The starting design was a 69-residue minibinder with three helices, and it had no well-defined seat on its target, the FZ domain of chicken secreted frizzled-related protein 2.

Target sequence: YKRSNCKPIPAPMLLCRGIEYQSMRLPNLLGHETVQEVLEQATTWIPLVQKQCHPDTRKFLCSLFAPVCIDDLDEIIQPCHSLCEEVKESCAPVMSAFGFPWPDMLDCSRFPKDNDLCIPL

Starting binder sequence: MFTFSKEELEEILSKPKSERSEALLFRYMFGYFEHLQNGGKASEFIESPEARKLYQEAEKAYLEKLAKQ

This is the structural model for those sequences.
């Protein structure tokens, strides 16, 4: 198969509006293989971003839904553990107020400790 | 298969009208994460036709609300 690793981040993807990059790679760590899958699932997170519980919530979620595309890198760039912890600390209470625990798939132990490849605060 | 229960819909409808689309999106979001936490694959998440309709209407209403801000 001759698939580009890089896809433009679609303009309707409001979750990732205003982030620092314009191209994403698929598949992502959430298992999405198409832009349509990403768009459908990313929309459900917009209410959390709109609660403004943390300034980096958008950056954190976008790193999972729309990982930055780097031409010569085979690895998916992940959020650092510390980025996840800061977002979780501030936003998990908001999710709890709606009746939802912080999801296991976003458990911060899944993400690498801060290093030269992950996305820091 | 994901669907909104009658009890969940009644609770959501009890909210102020301006909050209903957001509540539907959050409930749908958590249903998707429950599916993944239970070992489901993203491609295997299936909602009932009724839930899909409610989700699409909630998404449209919520995005229209944001466009007015």
């Amino acid at each position: 198969y001759k698939r580009s690793n890089c896809k433009p981040i679609p303009a309707p993807m409001l979750l990732c509006r205003g982030i620092e990059y314009q191209s994403m790679r698929l598949p992502n760590l959430l298992g999405h293989e198409t832009v349509q899958e990403v768009l459908e699932q990313a929309t459900t997170w917009i209410p959390l971003v709109q609660k403004q519980c943390h300034p980096d919530t958008r950056k954190f979620l976008c790193s999972l839904f729309a990982p930055v595309c780097i031409d010569d890198l085979d690895e998916i760039i992940q959020p650092c553990h510390s980025l996840c912890e800061e977002v979780k600390e501030s936003c998990a209470p908001v999710m709890s107020a709606f009746g939802f625990p912080w999801p296991d798939m976003l458990d911060c132990s899944r993400f690498p400790k801060d290093n030269d490849l992950c996305i820091p605060l | 298969m994901f669907t909104f229960s009658k009890e969940e819909l009644e609770e959501i409808l009890s909210k102020p009208k301006s909050e209903r689309s957001e509540a539907l999106l959050f409930r749908y979001m958590f249903g998707y994460f429950e599916h993944l936490q239970n070992g489901g694959k993203a491609s295997e998440f299936i909602e009932s036709p009724e839930a899909r309709k409610l989700y699409q209407e909630a998404e449209k209403a919520y995005l229209e609300k944001l466009a007015k801000q």

All structures and outcomes here came from a structural model, so they are plausible predictions that have not been checked by experiment.

The first variant, Phe26Met in the binder's second helix, was predicted to destabilize the complex relative to the starting design. It exchanged a rigid aromatic ring for a flexible hydrophobic chain, but neither design docked reliably enough for contacts to explain the result.

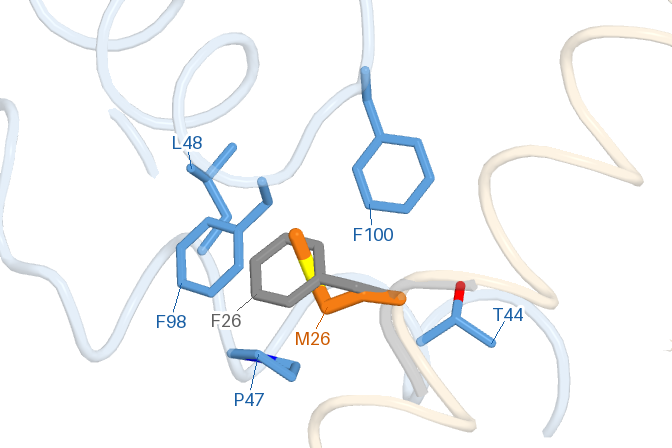
Binder change Phe26Met, with the old side chain in gray, the new one in orange and target residues, including Pro47, Leu48 and Phe98, in blue. Each close-up shows one of several predicted models, with close polar atoms joined by dashes; some don't hold up in repeat predictions, and the text doesn't count them.

Phe26Leu+Tyr55Lys was also predicted to destabilize the complex. The binder lost an aromatic ring from each of its second and third helices, and its placement stayed uncertain. Reduced hydrophobic surface may have mattered, though the cost could not be assigned to either change.

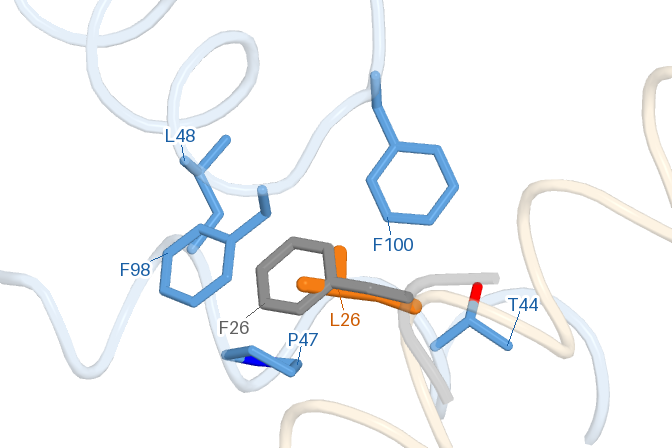
Binder change Phe26Leu, shown with target Pro47, Leu48, Phe98 and Phe100.

With Phe30Thr+Gln69Ser, the prediction was again a less stable complex than the starting one. Threonine branches close to the backbone and generally suits a helix poorly, while position 69 was the binder's last residue. There was no dependable interface against which to judge either.

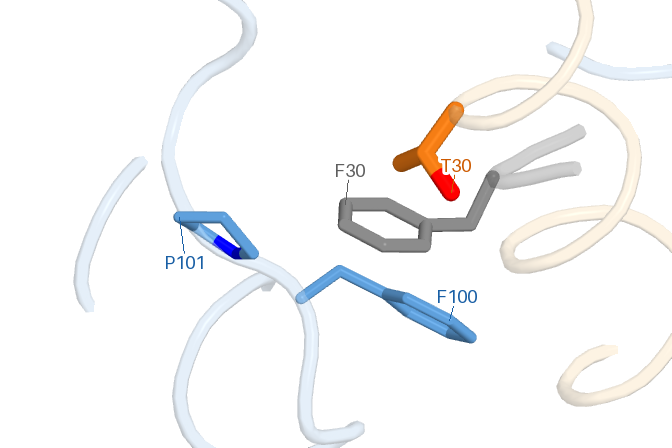
Binder change Phe30Thr, shown with target Phe100 and Pro101.

Met29Ser+Tyr32Ser was predicted to destabilize the complex as well. Two small polar side chains replaced bulky ones in the binder's second helix, possibly costing both packing surface and helix stability. The docking remained unresolved.

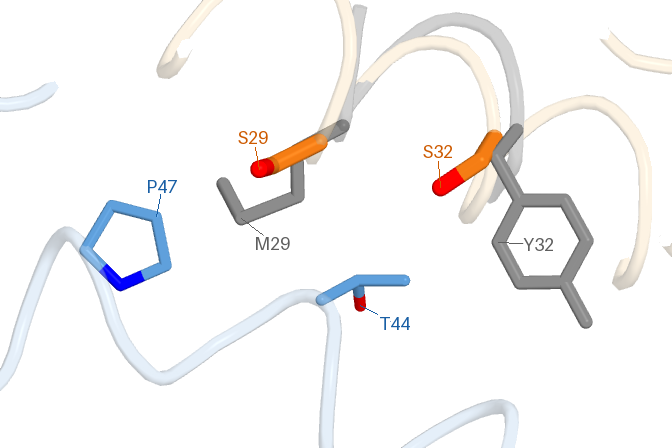
Met29Ser+Tyr32Ser, with the old binder laid onto the new pose and target Thr44 and Pro47 drawn.

Phe30Met left the predicted stability essentially unchanged, so the starting design remained the running best. The ring at binder position 30 apparently offered little that methionine could not, although neither version settled on the target.

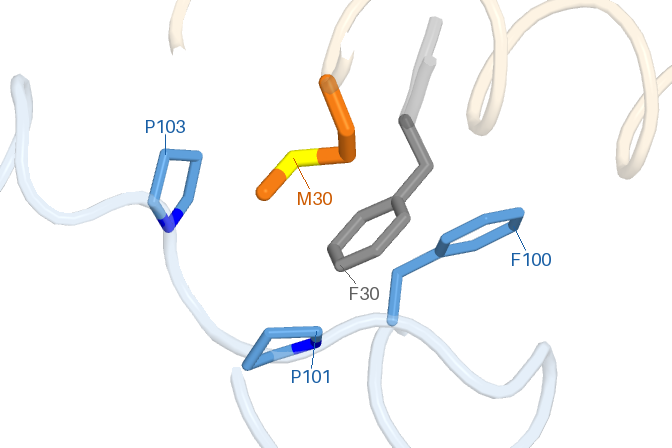
Binder change Phe30Met, shown with target Phe100, Pro101 and Pro103.

Glu11Lys+Glu19Leu was predicted to stabilize the complex and became the running best. The binder now took up a defined position, in which its Leu19 grazed target Phe98 and its Lys11 made no lasting contact. So little contact hardly explained the gain. Removing a carboxylate near an aromatic surface may have helped, as may the shift in overall charge, but the changes were not tested separately.

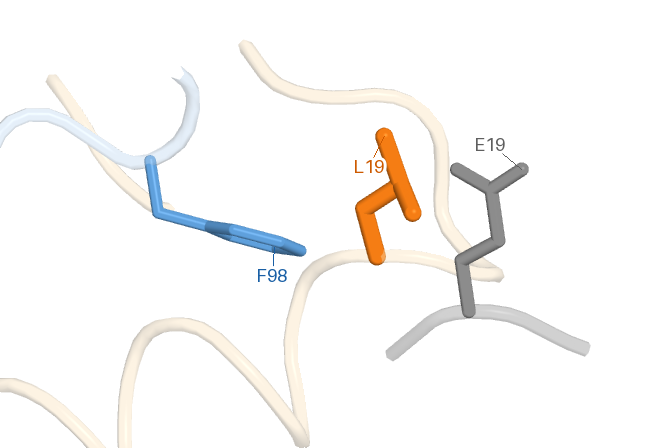
Binder change Glu19Leu, shown with target Phe98.

On that background, Gln37Asp was predicted to destabilize the complex. Binder Gln37 had rested against target Asp104 and Met105, and with aspartate the docking became uncertain again. The shorter side chain probably reached less well, and it would have brought a negative charge toward an acidic target residue.

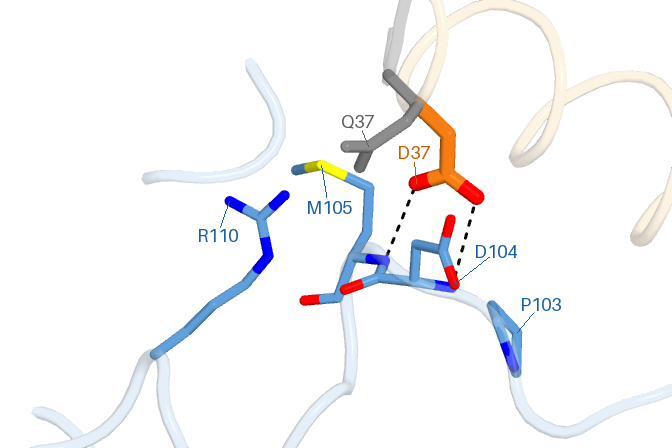
Binder change Gln37Asp, shown with target Pro103, Asp104, Met105 and Arg110.

Phe30Lys+Glu59Arg was predicted to stabilize the complex greatly, and both changes were carried forward. Binder Phe30 had touched target Phe100 and Pro101, whereas Lys30 lay against Phe100 alone. Binder Arg59 kept the glutamate's contact with target Thr43 and added target Glu40, a more suitable neighbor for a positive charge.

The interface also shifted. Binder Met29 and Phe33 gained contact with target Phe100, and binder Leu25 with target Thr44, while binder Arg27, Tyr28 and Tyr32 lost their packing against target Phe100, Thr44 and His32, respectively. This suggested that the second helix had reseated itself.

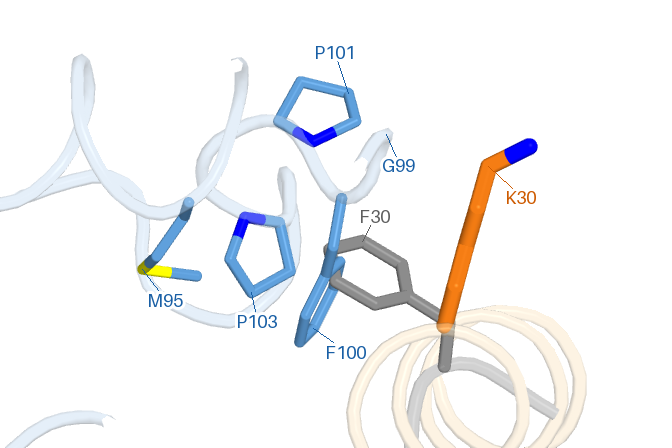
Binder change Phe30Lys, shown with target Met95, Gly99, Phe100 and Pro101.

Phe26Leu, made alone in the new running best, was predicted to destabilize the complex severely. Binder Phe26 had nestled among target Pro47, Leu48 and Phe98, and with leucine no reliable placement remained. Hydrophobicity alone seemed insufficient for this patch, which probably needed the breadth of the ring.

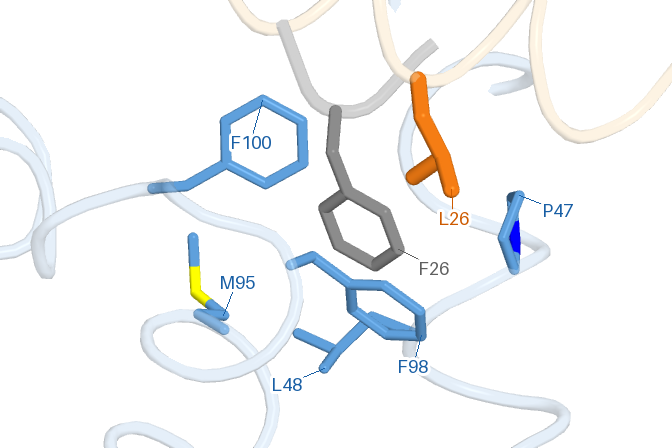
Binder change Phe26Leu, shown with target Pro47, Leu48, Met95 and Phe98.

For Tyr62Met+Leu66Glu, the model predicted a large destabilization. In the binder's third helix, Tyr62 had covered target Ile46 and Pro47, and Leu66 had leaned on target Gln50. The variant lost its defined position, which could have reflected the missing ring, the charge replacing a nonpolar contact, or both.

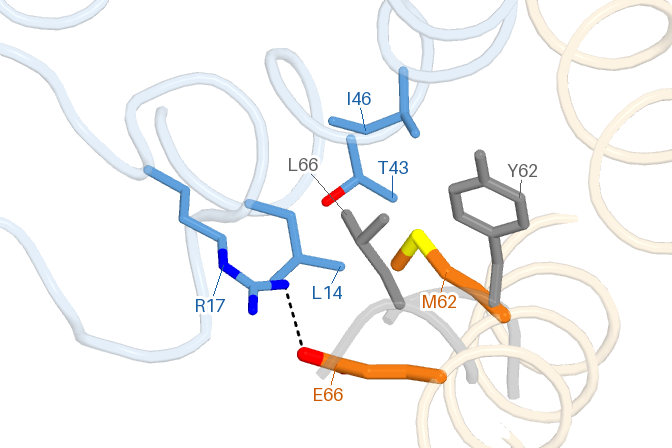
Tyr62Met+Leu66Glu, with the old binder laid onto the new pose and target Leu14, Arg17, Thr43 and Ile46 drawn.

Arg59Phe was predicted to destabilize the complex sharply. Binder Arg59 had lain against target Glu40 and Thr43, and the phenylalanine version could not be placed with confidence. A stiff, uncharged ring was presumably a poor partner for this polar, acidic stretch of target helix.

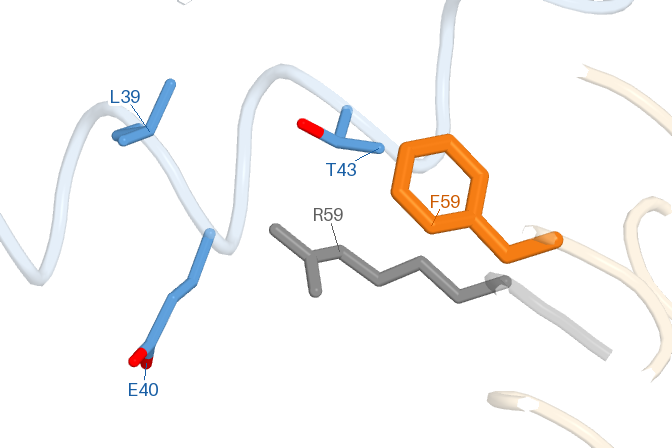
Binder change Arg59Phe, shown with target Leu39, Glu40 and Thr43.

Met29Ser+Arg59Phe likewise gave a much less stable complex in the prediction. Binder Met29 had fitted against target Thr44, Trp45 and Phe100, a surface serine would struggle to cover, and the docking again became unreliable. Since Arg59Phe was already very damaging alone, the variant said little about the methionine itself.

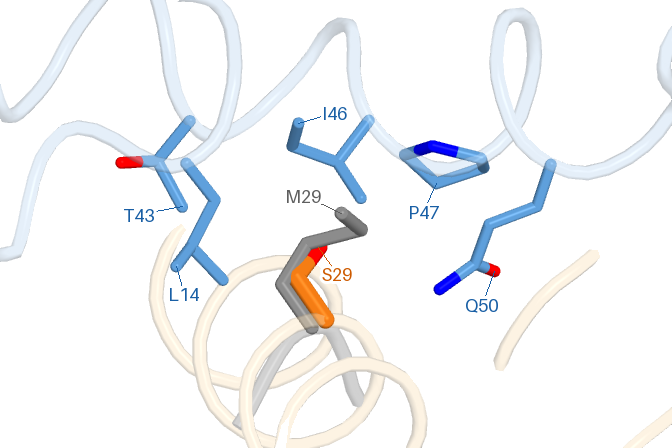
Met29Ser, with the old binder laid onto the new pose and target Thr43, Ile46, Pro47 and Gln50 among the residues drawn.

Leu63Gln was predicted to destabilize the complex heavily. Binder Leu63 had touched target Thr43, and glutamine left the binder without a clear seat. That contact seemed modest for so large an effect. Leucine may have shielded the threonine's methyl group while also helping the binder's helices hold together.

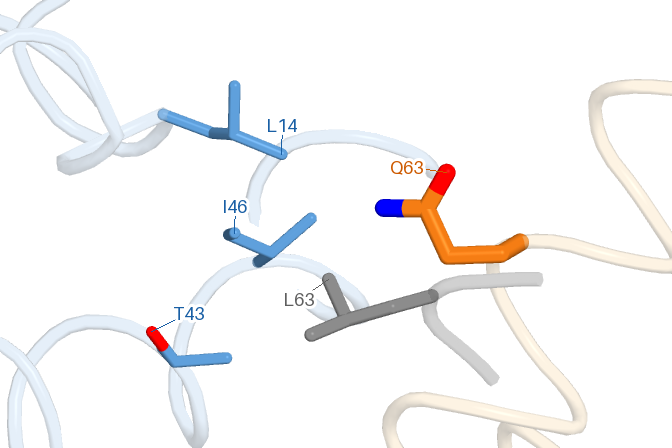
Binder change Leu63Gln, shown with target Leu14, Thr43 and Ile46.

Ala23Glu+Ala42Ser was predicted to destabilize the complex and was not kept. The binder stayed docked, with Glu23 against target Phe98 as alanine had been. In a binder loop, Ser42 formed a hydrogen bond to target Glu37, where Ala42 had only brushed that residue and target Leu30, Gly31 and His32. Binder Leu36 also gained contact with target Leu30.

However, binder Leu25 and Gln37 parted from target Pro47 and Pro103, respectively, and binder Tyr55 lost its hydrogen bond to target Thr44. These losses, or the cost of a carboxylate against an aromatic ring, may have outweighed the gains.

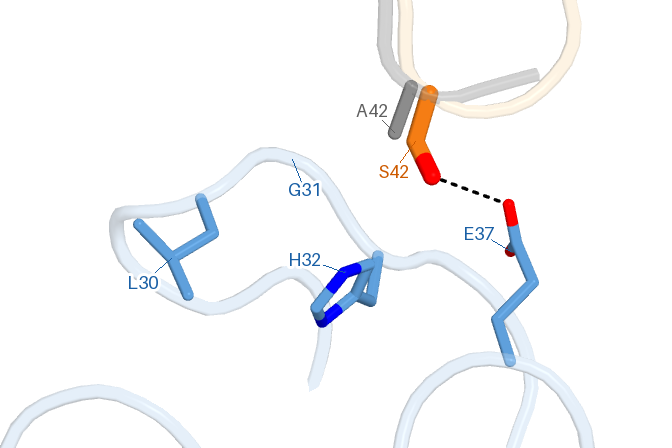
Binder change Ala42Ser, shown with target Leu30, Gly31, His32 and Glu37.

Lys30Phe, which restored the original residue while keeping Arg59, was predicted to destabilize the complex greatly. Binder Lys30 had lain against target Phe100, and the reversion left no trustworthy docking, showing that the lysine mattered in its own right here. Its slender chain may have packed along the target's ring with the charged tip in solvent, whereas phenylalanine may have favored competing arrangements.

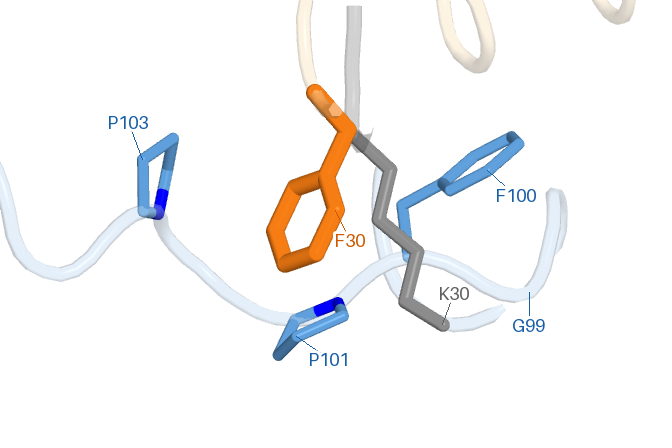
Binder change Lys30Phe, shown with target Gly99, Phe100, Pro101 and Pro103.

Arg59Lys was predicted to stabilize the complex and became the running best. Binder Lys59 kept the contact with target Thr43 but no longer touched target Glu40, so the contacts did not explain the gain. Perhaps lysine preserved a useful positive charge in the area while fitting more easily than arginine's broad head.

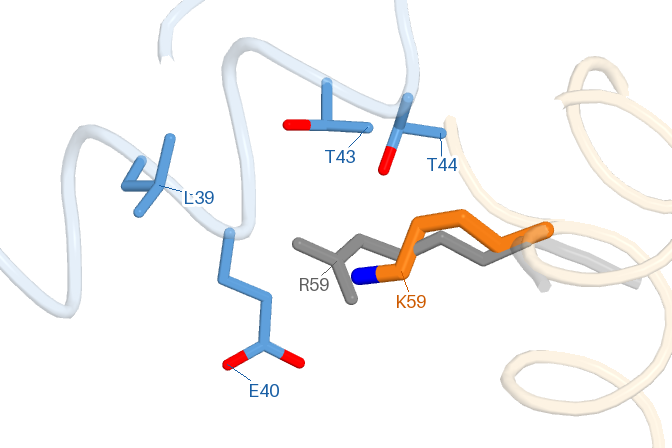
Binder change Arg59Lys, shown with target Leu39, Glu40, Thr43 and Thr44.

That variant was the best overall. It differed from the start by Glu11Lys+Glu19Leu+Phe30Lys+Glu59Lys and was predicted to form a far more stable complex, with a confidently modelled interface.

Final binder sequence: MFTFSKEELEKILSKPKSLRSEALLFRYMKGYFEHLQNGGKASEFIESPEARKLYQEAKKAYLEKLAKQ

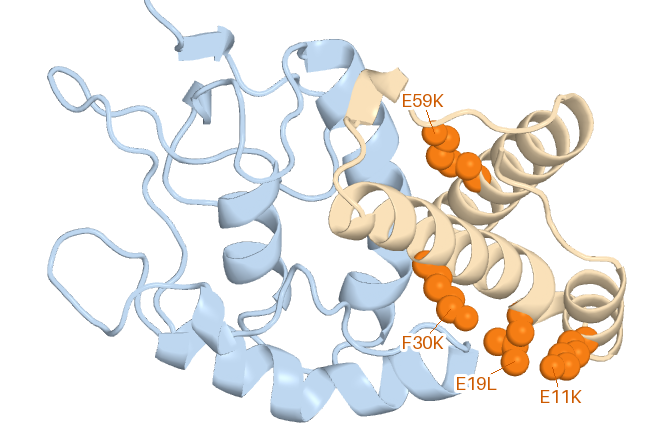
The whole final complex, with the target in pale blue, the binder in pale orange and side chains that differ from the start as orange spheres.

Taken together, the predictions favored a binder that laid two helices across the target's hydrophobic surface, with polar contacts around it. On the second helix, they favored an aromatic ring at position 26, against target Pro47, Leu48, Phe98 and Phe100, and lysine at 30, beside target Phe100. At 37 they preferred the neutral glutamine, which hydrogen-bonded to the backbone of target Met105. Binder Met29 and Phe33 covered target Trp45 and Phe100, though neither was tested alone.

On the third helix, the predictions favored a flexible positive residue at 59, preferably lysine, and nonpolar leucine at 63, both against target Thr43. Binder Tyr62 and Leu66, facing target Ile46, Pro47 and Gln50, were supported only as a pair. Salt bridges from binder Glu22 to target Lys51 and from binder Arg52 to target Glu40 appeared in the final model but were never probed.

The predictions argued against shrinking the binder's ring at 26, placing phenylalanine at 30 or 59, putting aspartate at 37 or making 63 polar, and, less certainly, against acidic residues at 23 and 66.